Shaping a nanobody against a cupin barrel protein

How can one small protein complement a surface that mixes greasy side chains, polar amides and charged loops? That is the problem posed by this site on the Cupin 2 conserved barrel domain protein from Chloroflexales, where strands carrying leucine, isoleucine, serine and asparagine meet loops rich in proline, histidine and arginine. Every structure and every effect on binding described here comes from computation, and none has been measured.

Target sequence: MNIEEVLHKVQHDGPATSINSEQLNVNLLHLSQGASIPQHINDELDVLFVVIQGTCKLFVDNQTTVLRTGMAAVVPAGRVRALRCTIGPLVYLTCHRRRAPLMPKIPERN

Starting nanobody: QVQLQESGGGLVQPGGSLRLSCAASGTIYRLDMMGWYRQAPGKERELVASIFDGVAKFYAESVEGRFTISRDNVKNTLYLQMNSLKPEDTAMYYCRDWSSNSWGQGTQVTVSS

In silico complex, binder last:
Amino acid sequence: MNIEEVLHKVQHDGPATSINSEQLNVNLLHLSQGASIPQHINDELDVLFVVIQGTCKLFVDNQTTVLRTGMAAVVPAGRVRALRCTIGPLVYLTCHRRRAPLMPKIPERN
Amino acid sequence: QVQLQESGGGLVQPGGSLRLSCAASGTIYRLDMMGWYRQAPGKERELVASIFDGVAKFYAESVEGRFTISRDNVKNTLYLQMNSLKPEDTAMYYCRDWSSNSWGQGTQVTVSS
Repeated sequence: MNIEEVLHKVQHDGPATSINSEQLNVNLLHLSQGASIPQHINDELDVLFVVIQGTCKLFVDNQTTVLRTGMAAVVPAGRVRALRCTIGPLVYLTCHRRRAPLMPKIPERN
Repeated sequence: QVQLQESGGGLVQPGGSLRLSCAASGTIYRLDMMGWYRQAPGKERELVASIFDGVAKFYAESVEGRFTISRDNVKNTLYLQMNSLKPEDTAMYYCRDWSSNSWGQGTQVTVSS
């Protein structure tokens, strides 16, 4: 993944790209100023956030952290979180371990 | 390996509604980053709607207020509710999962007077 190429090409809000392996999911997202990720819980996984461009407020339970370019945070599993782009465009990376499969039986292939 | 299958397309009059479905099968884990793209004849494929972390929904300006993306985690199915359809919505609609880089084969939506 070349992040500078993605920054140059992506203009829409939401998912920009991802890199995935057997152990990690890595997501890159784009938000215009004022756009947000609504309040929710991830009760299974810790999530690393890294701001690549722009500024956001990251809300974790009752605490607010401002993240700017080059700043990072980890949000532990079970915490209530939300995120708002305050100076756009915001481009940020999330990383977490791959979730366990939901269904143990997989259709046979070839 | 995740396989995606779209359904629900068809021919509809302007102002009508359709609901697209995208069923996920294969090795299934929670699919946190999914979306709908469309491609009209002679145009590039464009992102229409996406959902992140099960809660964040994003829409192209041309469909905002008319289309709604949603996901049923129990059925492993992504939906696109399309209301107030216009002729310019005519396209092949594709479901995508970013984490597996999987695409469906598409379902045709045709809006004609």

Numbering runs sequentially along each chain and follows no antibody scheme. At the start, the binder's first loop, CDR1, lies along target Arg98 to Met103. CDR2 meets target Pro15, Leu29, Leu31, Ile37 and His40, while CDR3 reaches target Ser18 and Asn20. Every mutation is made in the binder, and each trial is compared with the current lead, the best design up to that point.

1. Problem: Arg30 in CDR1 rests against target Arg99, bringing two positive charges together. What does Arg30 to Pro do? Solution: It is predicted to be tolerated, with no clear gain, so the starting design remains the current lead. Proline touches target Arg99 and Leu102. Any relief of repulsion may be offset by a more constrained backbone.

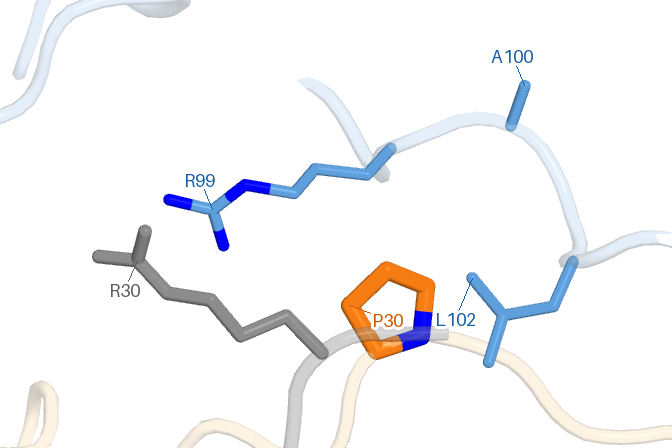
Arg30 to Pro, with the old side chain gray, the new one orange, and target Arg99, Ala100 and Leu102 blue. Each close-up shows one of several predicted models, with close polar atoms joined by dashes; some don't hold up in repeat predictions, and the text doesn't count them.

2. Problem: In CDR2, Ser50 touches target Pro15, and Phe58 covers target Asp13, Gly14, Leu31 and Ile37. How do Ser50 to Leu and Phe58 to Met fare together? Solution: They bring a large predicted loss and are dropped. Both new residues keep the same neighbours, but the binder shifts and loses hydrogen bonds to target His40 and Ser18. Altered shape at either position could be responsible.

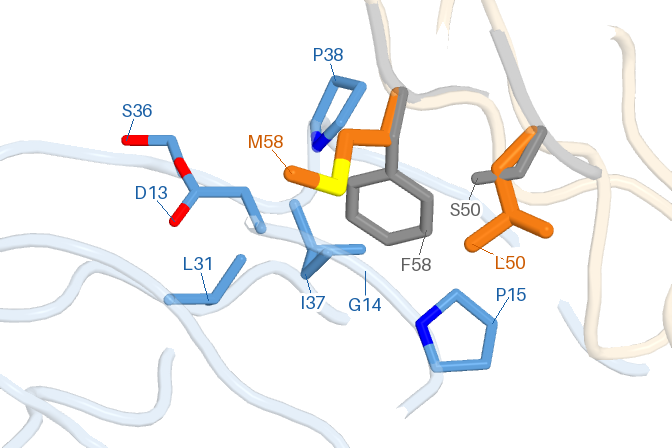
Ser50 to Leu and Phe58 to Met near target Pro15, Leu31 and Ile37, with the old binder overlaid on the new pose.

3. Problem: Gly26 in CDR1 has no regular target partner, while Phe58 lies over target Asp13, Gly14, Leu31 and Ile37. What follows from Gly26 to Ala with Phe58 to Asp? Solution: The pair is far inferior by the score, and no reliable binding arrangement emerges. A carboxylate probably suits neither the hydrocarbon nor the acid in this patch, though the alanine may also contribute.

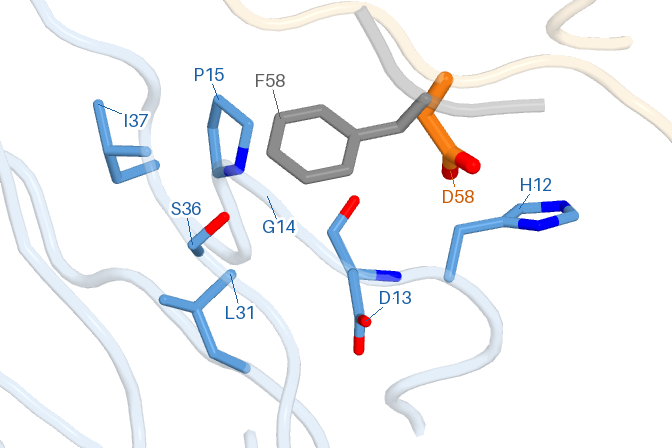
Phe58 to Asp beside target Asp13, Gly14, Leu31 and Ile37.

4. Problem: Met33 in CDR1 fits against target Pro15 and Asn27. What is the effect of Met33 to Phe? Solution: The modelled interaction gets weaker, so methionine stays. The ring gives up both contacts and only grazes target His96. A flexible chain seems to follow this surface better than a rigid ring.

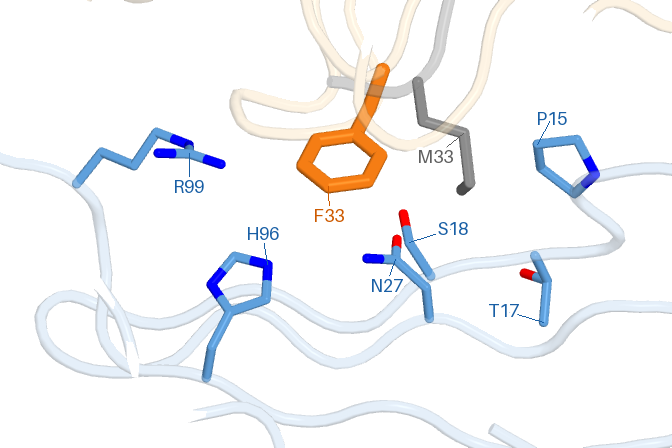
Met33 to Phe with target Pro15, Asn27 and His96.

5. Problem: Ile28 in CDR1 touches target Met103 and shares a backbone hydrogen bond with target Leu102. Ser99 in CDR3 has a backbone hydrogen bond to target Asn20. What happens with Ile28 to Thr and Ser99 to Gly? Solution: The result is a predicted gain, and both enter the current lead. Thr28 just brushes target Pro101, and Gly99 brushes target Ser18 and Asn20. Elsewhere, binder Phe52 gains target Asn27, and binder Phe58 trades target Ile37 for Pro15. With hydrogen bonds lost, the contacts do not readily explain the gain.

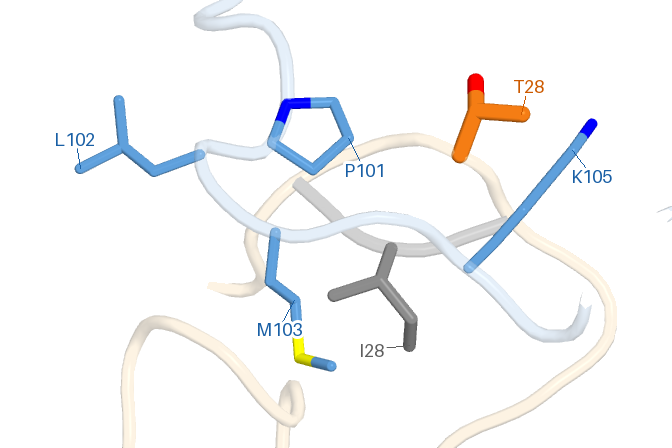
Ile28 to Thr beside target Pro101, Leu102 and Met103.

6. Problem: Trp98 in CDR3 leans on target Pro15. How does Trp98 to Phe compare? Solution: It is predicted to be damaging, and tryptophan is kept. Phenylalanine still reaches the proline, so the difference may lie in the broader face that tryptophan offers.

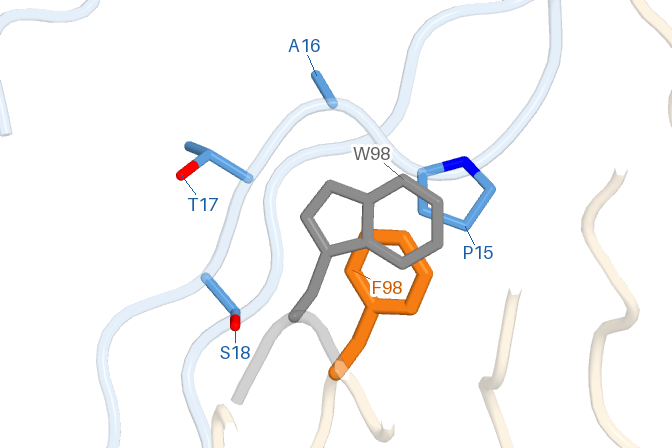
Trp98 to Phe near target Pro15, Thr17 and Ser18.

7. Problem: Phe58 now covers target Asp13, Gly14, Pro15 and Leu31. What does Phe58 to Glu do? Solution: The predicted loss is large, and the binder can no longer be placed reliably. This single mutation shows that the position matters in itself. Glutamate probably removes hydrophobic cover while setting a negative charge beside target Asp13.

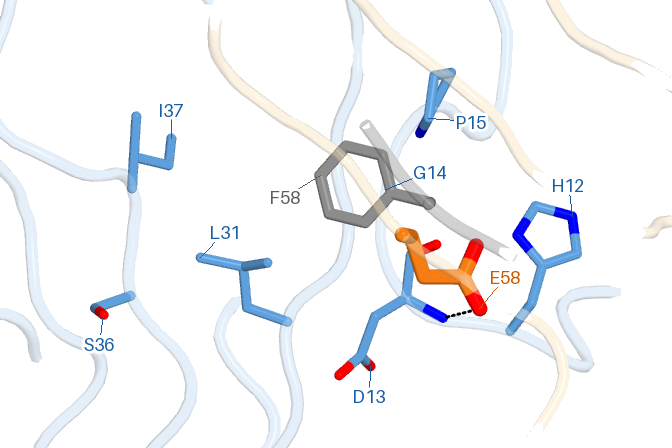
Phe58 to Glu with target Asp13, Gly14, Pro15 and Leu31.

8. Problem: Thr28 lightly contacts target Pro101, as Gly99 does target Ser18 and Asn20. What comes of Thr28 to Ile with Gly99 to Asp? Solution: The modelled interaction gets much weaker, and neither is kept. The binder shifts, with Ile28 skimming target Leu102 and Asp99 skimming target Asn25 and Arg98. The aspartate forms no salt bridge and may be costly to shield from water, but its effect is not isolated.

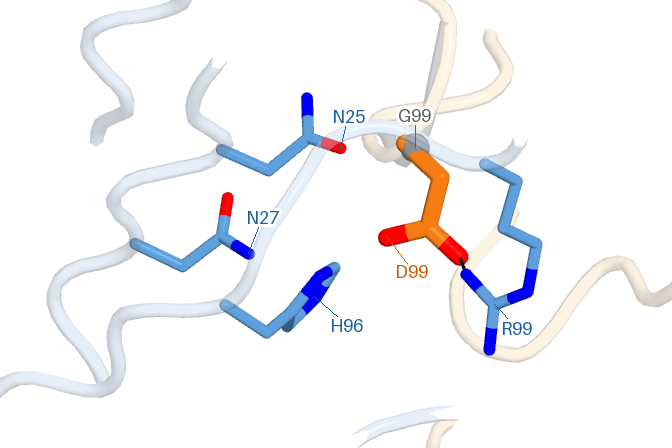
Gly99 to Asp near target Asn25, Asn27 and Arg99, with the old binder overlaid on the new pose.

9. Problem: Thr28 sits at the edge of target Pro101, and Val55 in CDR2 rests on target His40. How does Thr28 to Ile with Val55 to Gly turn out? Solution: It is predicted to be highly damaging. Ile28 recovers the backbone bond to target Leu102, but Gly55 makes no lasting contact and the binder moves. Losing valine's packing and loosening CDR2 is a plausible cause.

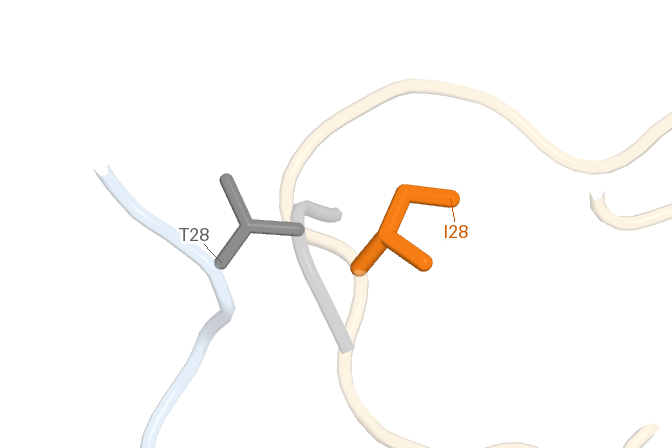
Thr28 to Ile, with the old binder overlaid on the new pose and no target residue near enough to draw.

10. Problem: Phe52 in CDR2 contacts target Asn27 and Leu29. What does Phe52 to Val do? Solution: It is predicted to be advantageous and joins the current lead. The binder resettles with Val52 against target Pro15, Leu29 and Ile37. Binder Asp53 gains packing with target Ile37 and His40, and binder Val55 with target Pro38, although CDR1 loses some contacts. The smaller hydrophobic side chain probably lets CDR2 sit closer.

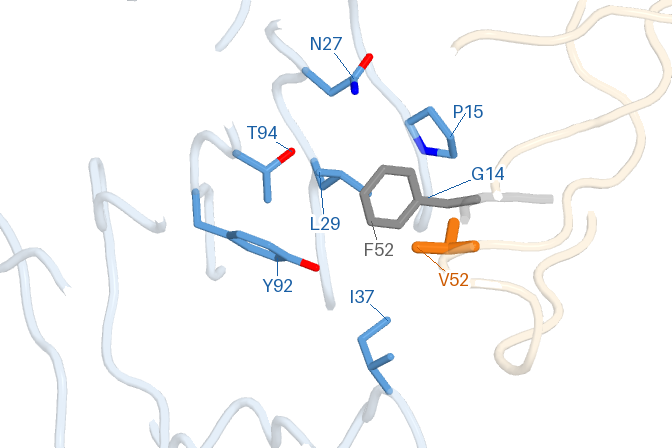
Phe52 to Val among target Pro15, Asn27, Leu29 and Ile37.

11. Problem: Trp98 still lies against target Pro15. What about Trp98 to Glu? Solution: The variant is inferior by the score and is set aside. Glutamate touches the proline and adds a backbone hydrogen bond to target Ser18, which apparently cannot make up for a large aromatic surface.

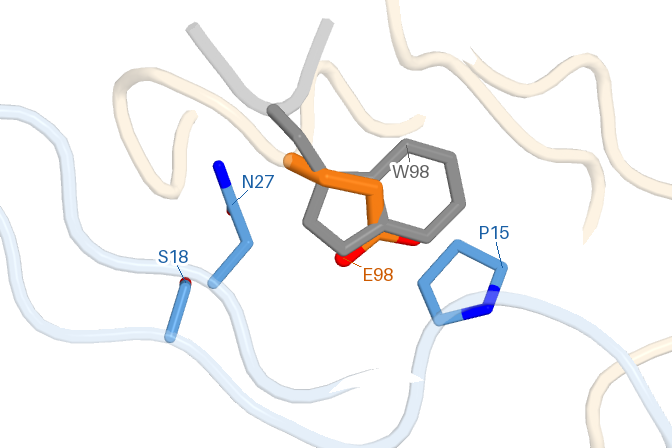
Trp98 to Glu with target Pro15, Ser18 and Asn27.

12. Problem: Val55 spans target Pro38 and His40, while Lys57, also in CDR2, has no persistent partner. What results from Val55 to Ala with Lys57 to Met? Solution: A large predicted loss follows. Ala55 reaches only target His40, and Met57 stays out of contact. Reduced packing at position 55 would agree with trial 9, though removing the lysine's charge could also matter.

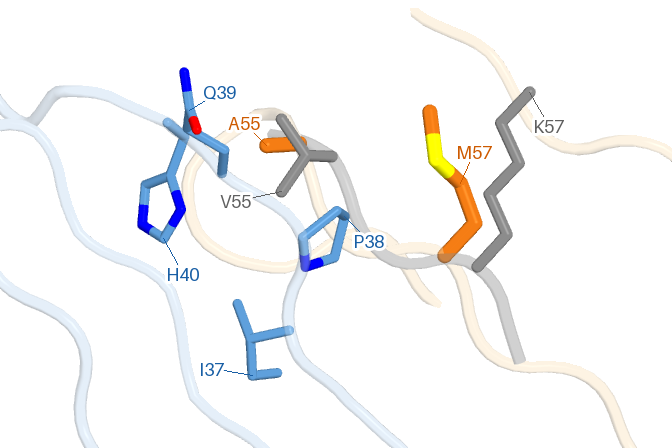
Val55 to Ala and Lys57 to Met near target Pro38 and His40.

13. Problem: Arg96 in CDR3 forms a hydrogen bond with target Ser18. How does Arg96 to Tyr fare? Solution: The modelled interaction is essentially unchanged, and the current lead keeps arginine. Tyrosine only just reaches the serine, suggesting that the hydrogen bond contributes little overall.

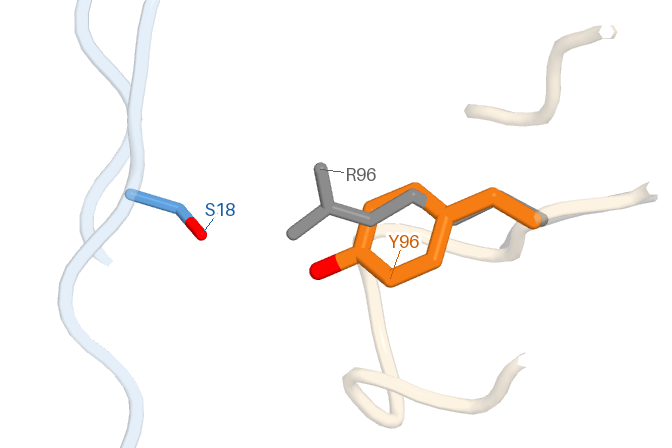
Arg96 to Tyr beside target Ser18.

14. Problem: Tyr29 in CDR1 grazes target Arg99 and Ala100, and Val52 sits among target Pro15, Leu29 and Ile37. What do Tyr29 to Asp and Val52 to Thr do together? Solution: They give a predicted loss. Asp29 forms a salt bridge with target Arg98 and a hydrogen bond to the backbone of target Arg99, but Thr52 retains only target Leu29. Exchanging a methyl for a hydroxyl in that greasy patch may cost more than the new polar contacts return.

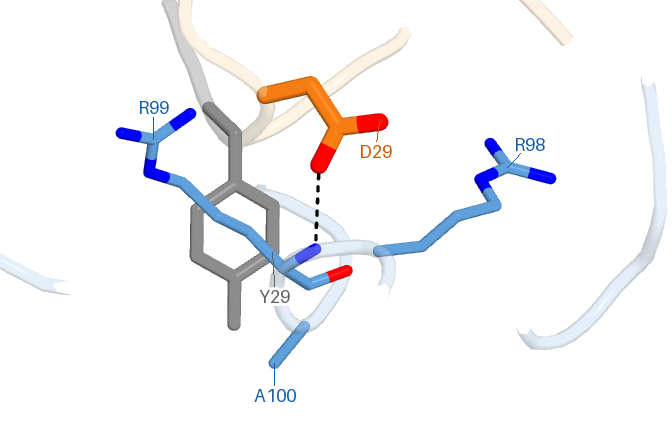
Tyr29 to Asp near target Arg98, Arg99 and Ala100, with the old binder overlaid on the new pose.

15. Problem: Ala56 in CDR2 touches target Ile37, and Phe58 covers target Asp13, Gly14, Leu31 and Ile37. What is the effect of Ala56 to Ser with Phe58 to Met? Solution: The design is far inferior by the score. Ser56 keeps its contact, while Met58 loses target Ile37. Both added polarity and a missing ring could leave this hydrophobic patch less well matched.

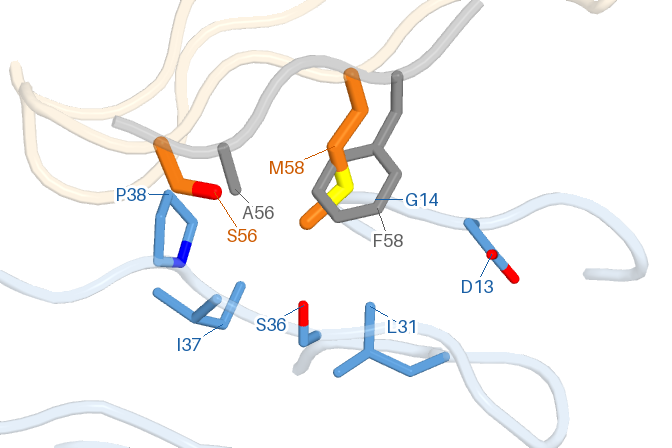
Ala56 to Ser and Phe58 to Met with target Asp13, Leu31 and Ile37.

16. Problem: Val52 meets target Pro15, Leu29 and Ile37, and Asn101 in CDR3 brushes target Asn20. What follows from Val52 to Asp with Asn101 to Gly? Solution: The modelled interaction gets weaker. Neither new residue holds a contact, the binder shifts, and its Asp32 loses a salt bridge to target Arg99. A charge facing nonpolar residues is the likelier cause, although the mutations are not tested apart.

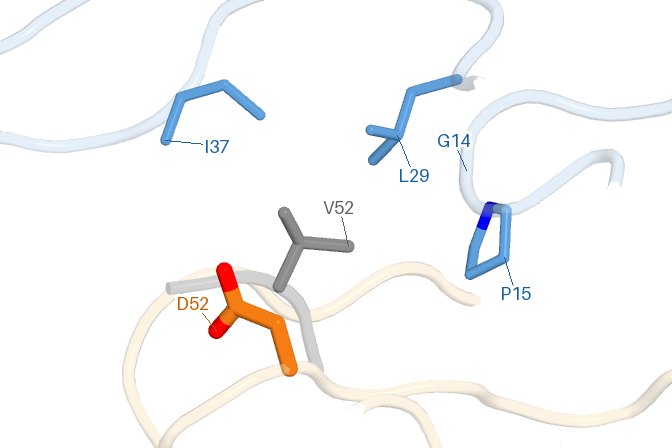
Val52 to Asp near target Pro15, Leu29 and Ile37.

17. Problem: Tyr29 makes only glancing contact with target Arg99 and Ala100. What does Tyr29 to Met do? Solution: It is predicted to be tolerated, without displacing the current lead. Methionine lies just as loosely against target Arg98 and Arg99, so the aromatic ring seems dispensable in this design.

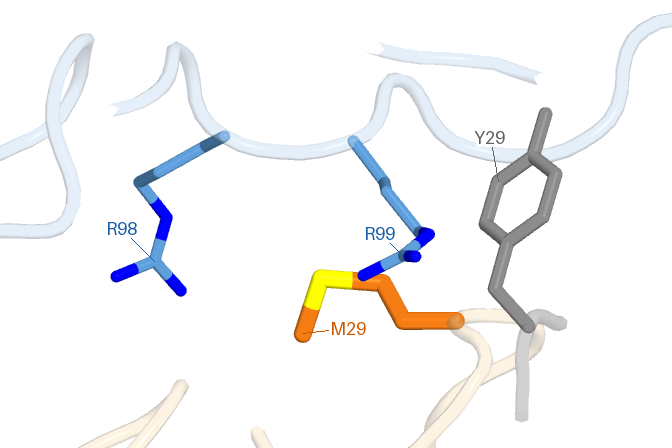
Tyr29 to Met beside target Arg98 and Arg99, with the old binder overlaid on the new pose.

18. Problem: Tyr29 borders target Arg99 and Ala100, and Ala56 rests on target Ile37. How do Tyr29 to Lys and Ala56 to Ser fare? Solution: They are predicted to be severely damaging. The binder adopts a different pose, with Lys29 forming a salt bridge to target Glu22 while pressed against the positive target Arg98. Ser56 hardly reaches target Ile37 and His40. Repulsion, poorer CDR2 packing or both may be responsible.

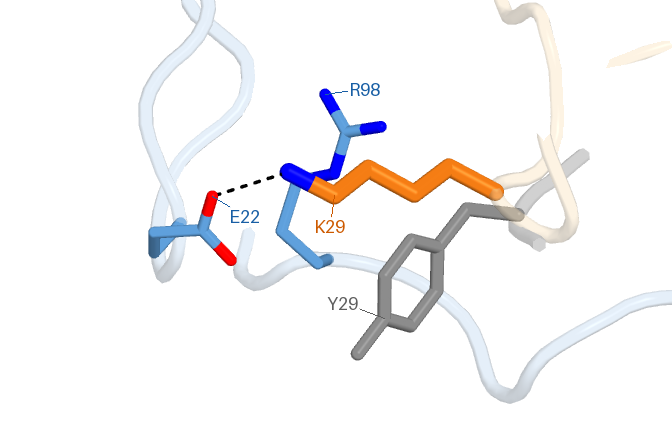
Tyr29 to Lys with target Glu22 and Arg98, the old binder overlaid on the new pose.

19. Problem: Thr28 now skims target Leu102, and Gly99 has a backbone hydrogen bond to target Asn25. What happens with Thr28 to Ile and Gly99 to Ser? Solution: The modelled interaction gets stronger, and this becomes the current lead. Ile28 bonds backbone to backbone with target Leu102, Ser99 has backbone bonds to target Asn20 and Asn25, and binder Arg30 returns to target Arg99. This reverses trial 5, itself a predicted gain, which suggests that the preferred pair depends on how residue 52 seats the binder.

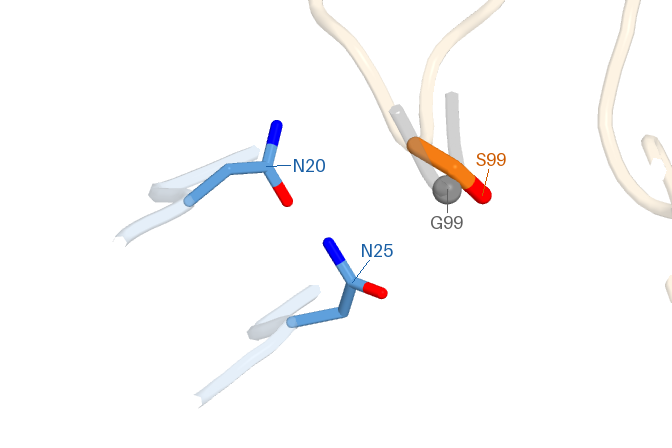
Gly99 to Ser beside target Asn20 and Asn25.

The best design overall comes from trial 19: QVQLQESGGGLVQPGGSLRLSCAASGTIYRLDMMGWYRQAPGKERELVASIVDGVAKFYAESVEGRFTISRDNVKNTLYLQMNSLKPEDTAMYYCRDWSSNSWGQGTQVTVSS

It is far superior to the start by the score, and its interface is predicted with confidence. Because positions 28 and 99 return to their original residues, the only net mutation is Phe52 to Val.

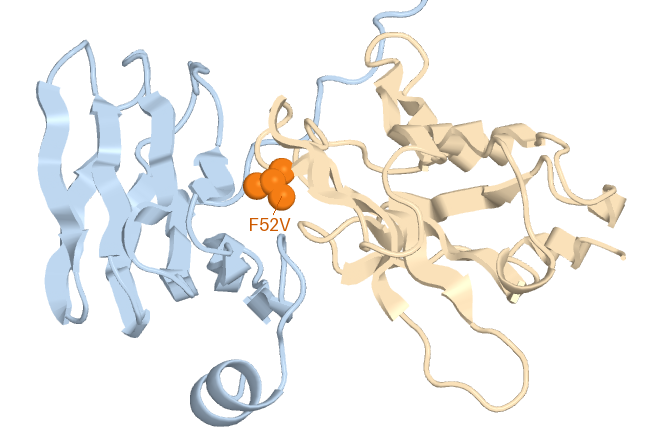
The final complex, with the target pale blue, the binder pale orange and the side chain that differs from the start as orange spheres.

What, then, does this target want from a binder? The predictions favor a close, largely hydrophobic fit by CDR2: compact Val52 against target Pro15, Leu29 and Ile37, and aromatic Phe58 across target Asp13, Gly14, Leu31 and Ile37. They also favor keeping the binder's Val55 and Ala56, though that evidence comes only from paired mutations. Around target Pro15, the binder's flexible Met33 and broad Trp98 outperform the replacements tried.

Polar contacts frame this core. Binder Ile28 and Ser99 supply backbone hydrogen bonds and are favored as a pair once Val52 is present, while binder Asp32 pairs with target Arg99. Binder positions 29, 30 and 96 accept methionine, proline and tyrosine respectively. The predictions argue against acidic residues at binder positions 58 and 98 and, less directly, against polar residues at 52 and 56, a shorter side chain at 55, charge at 29 or aspartate at 99.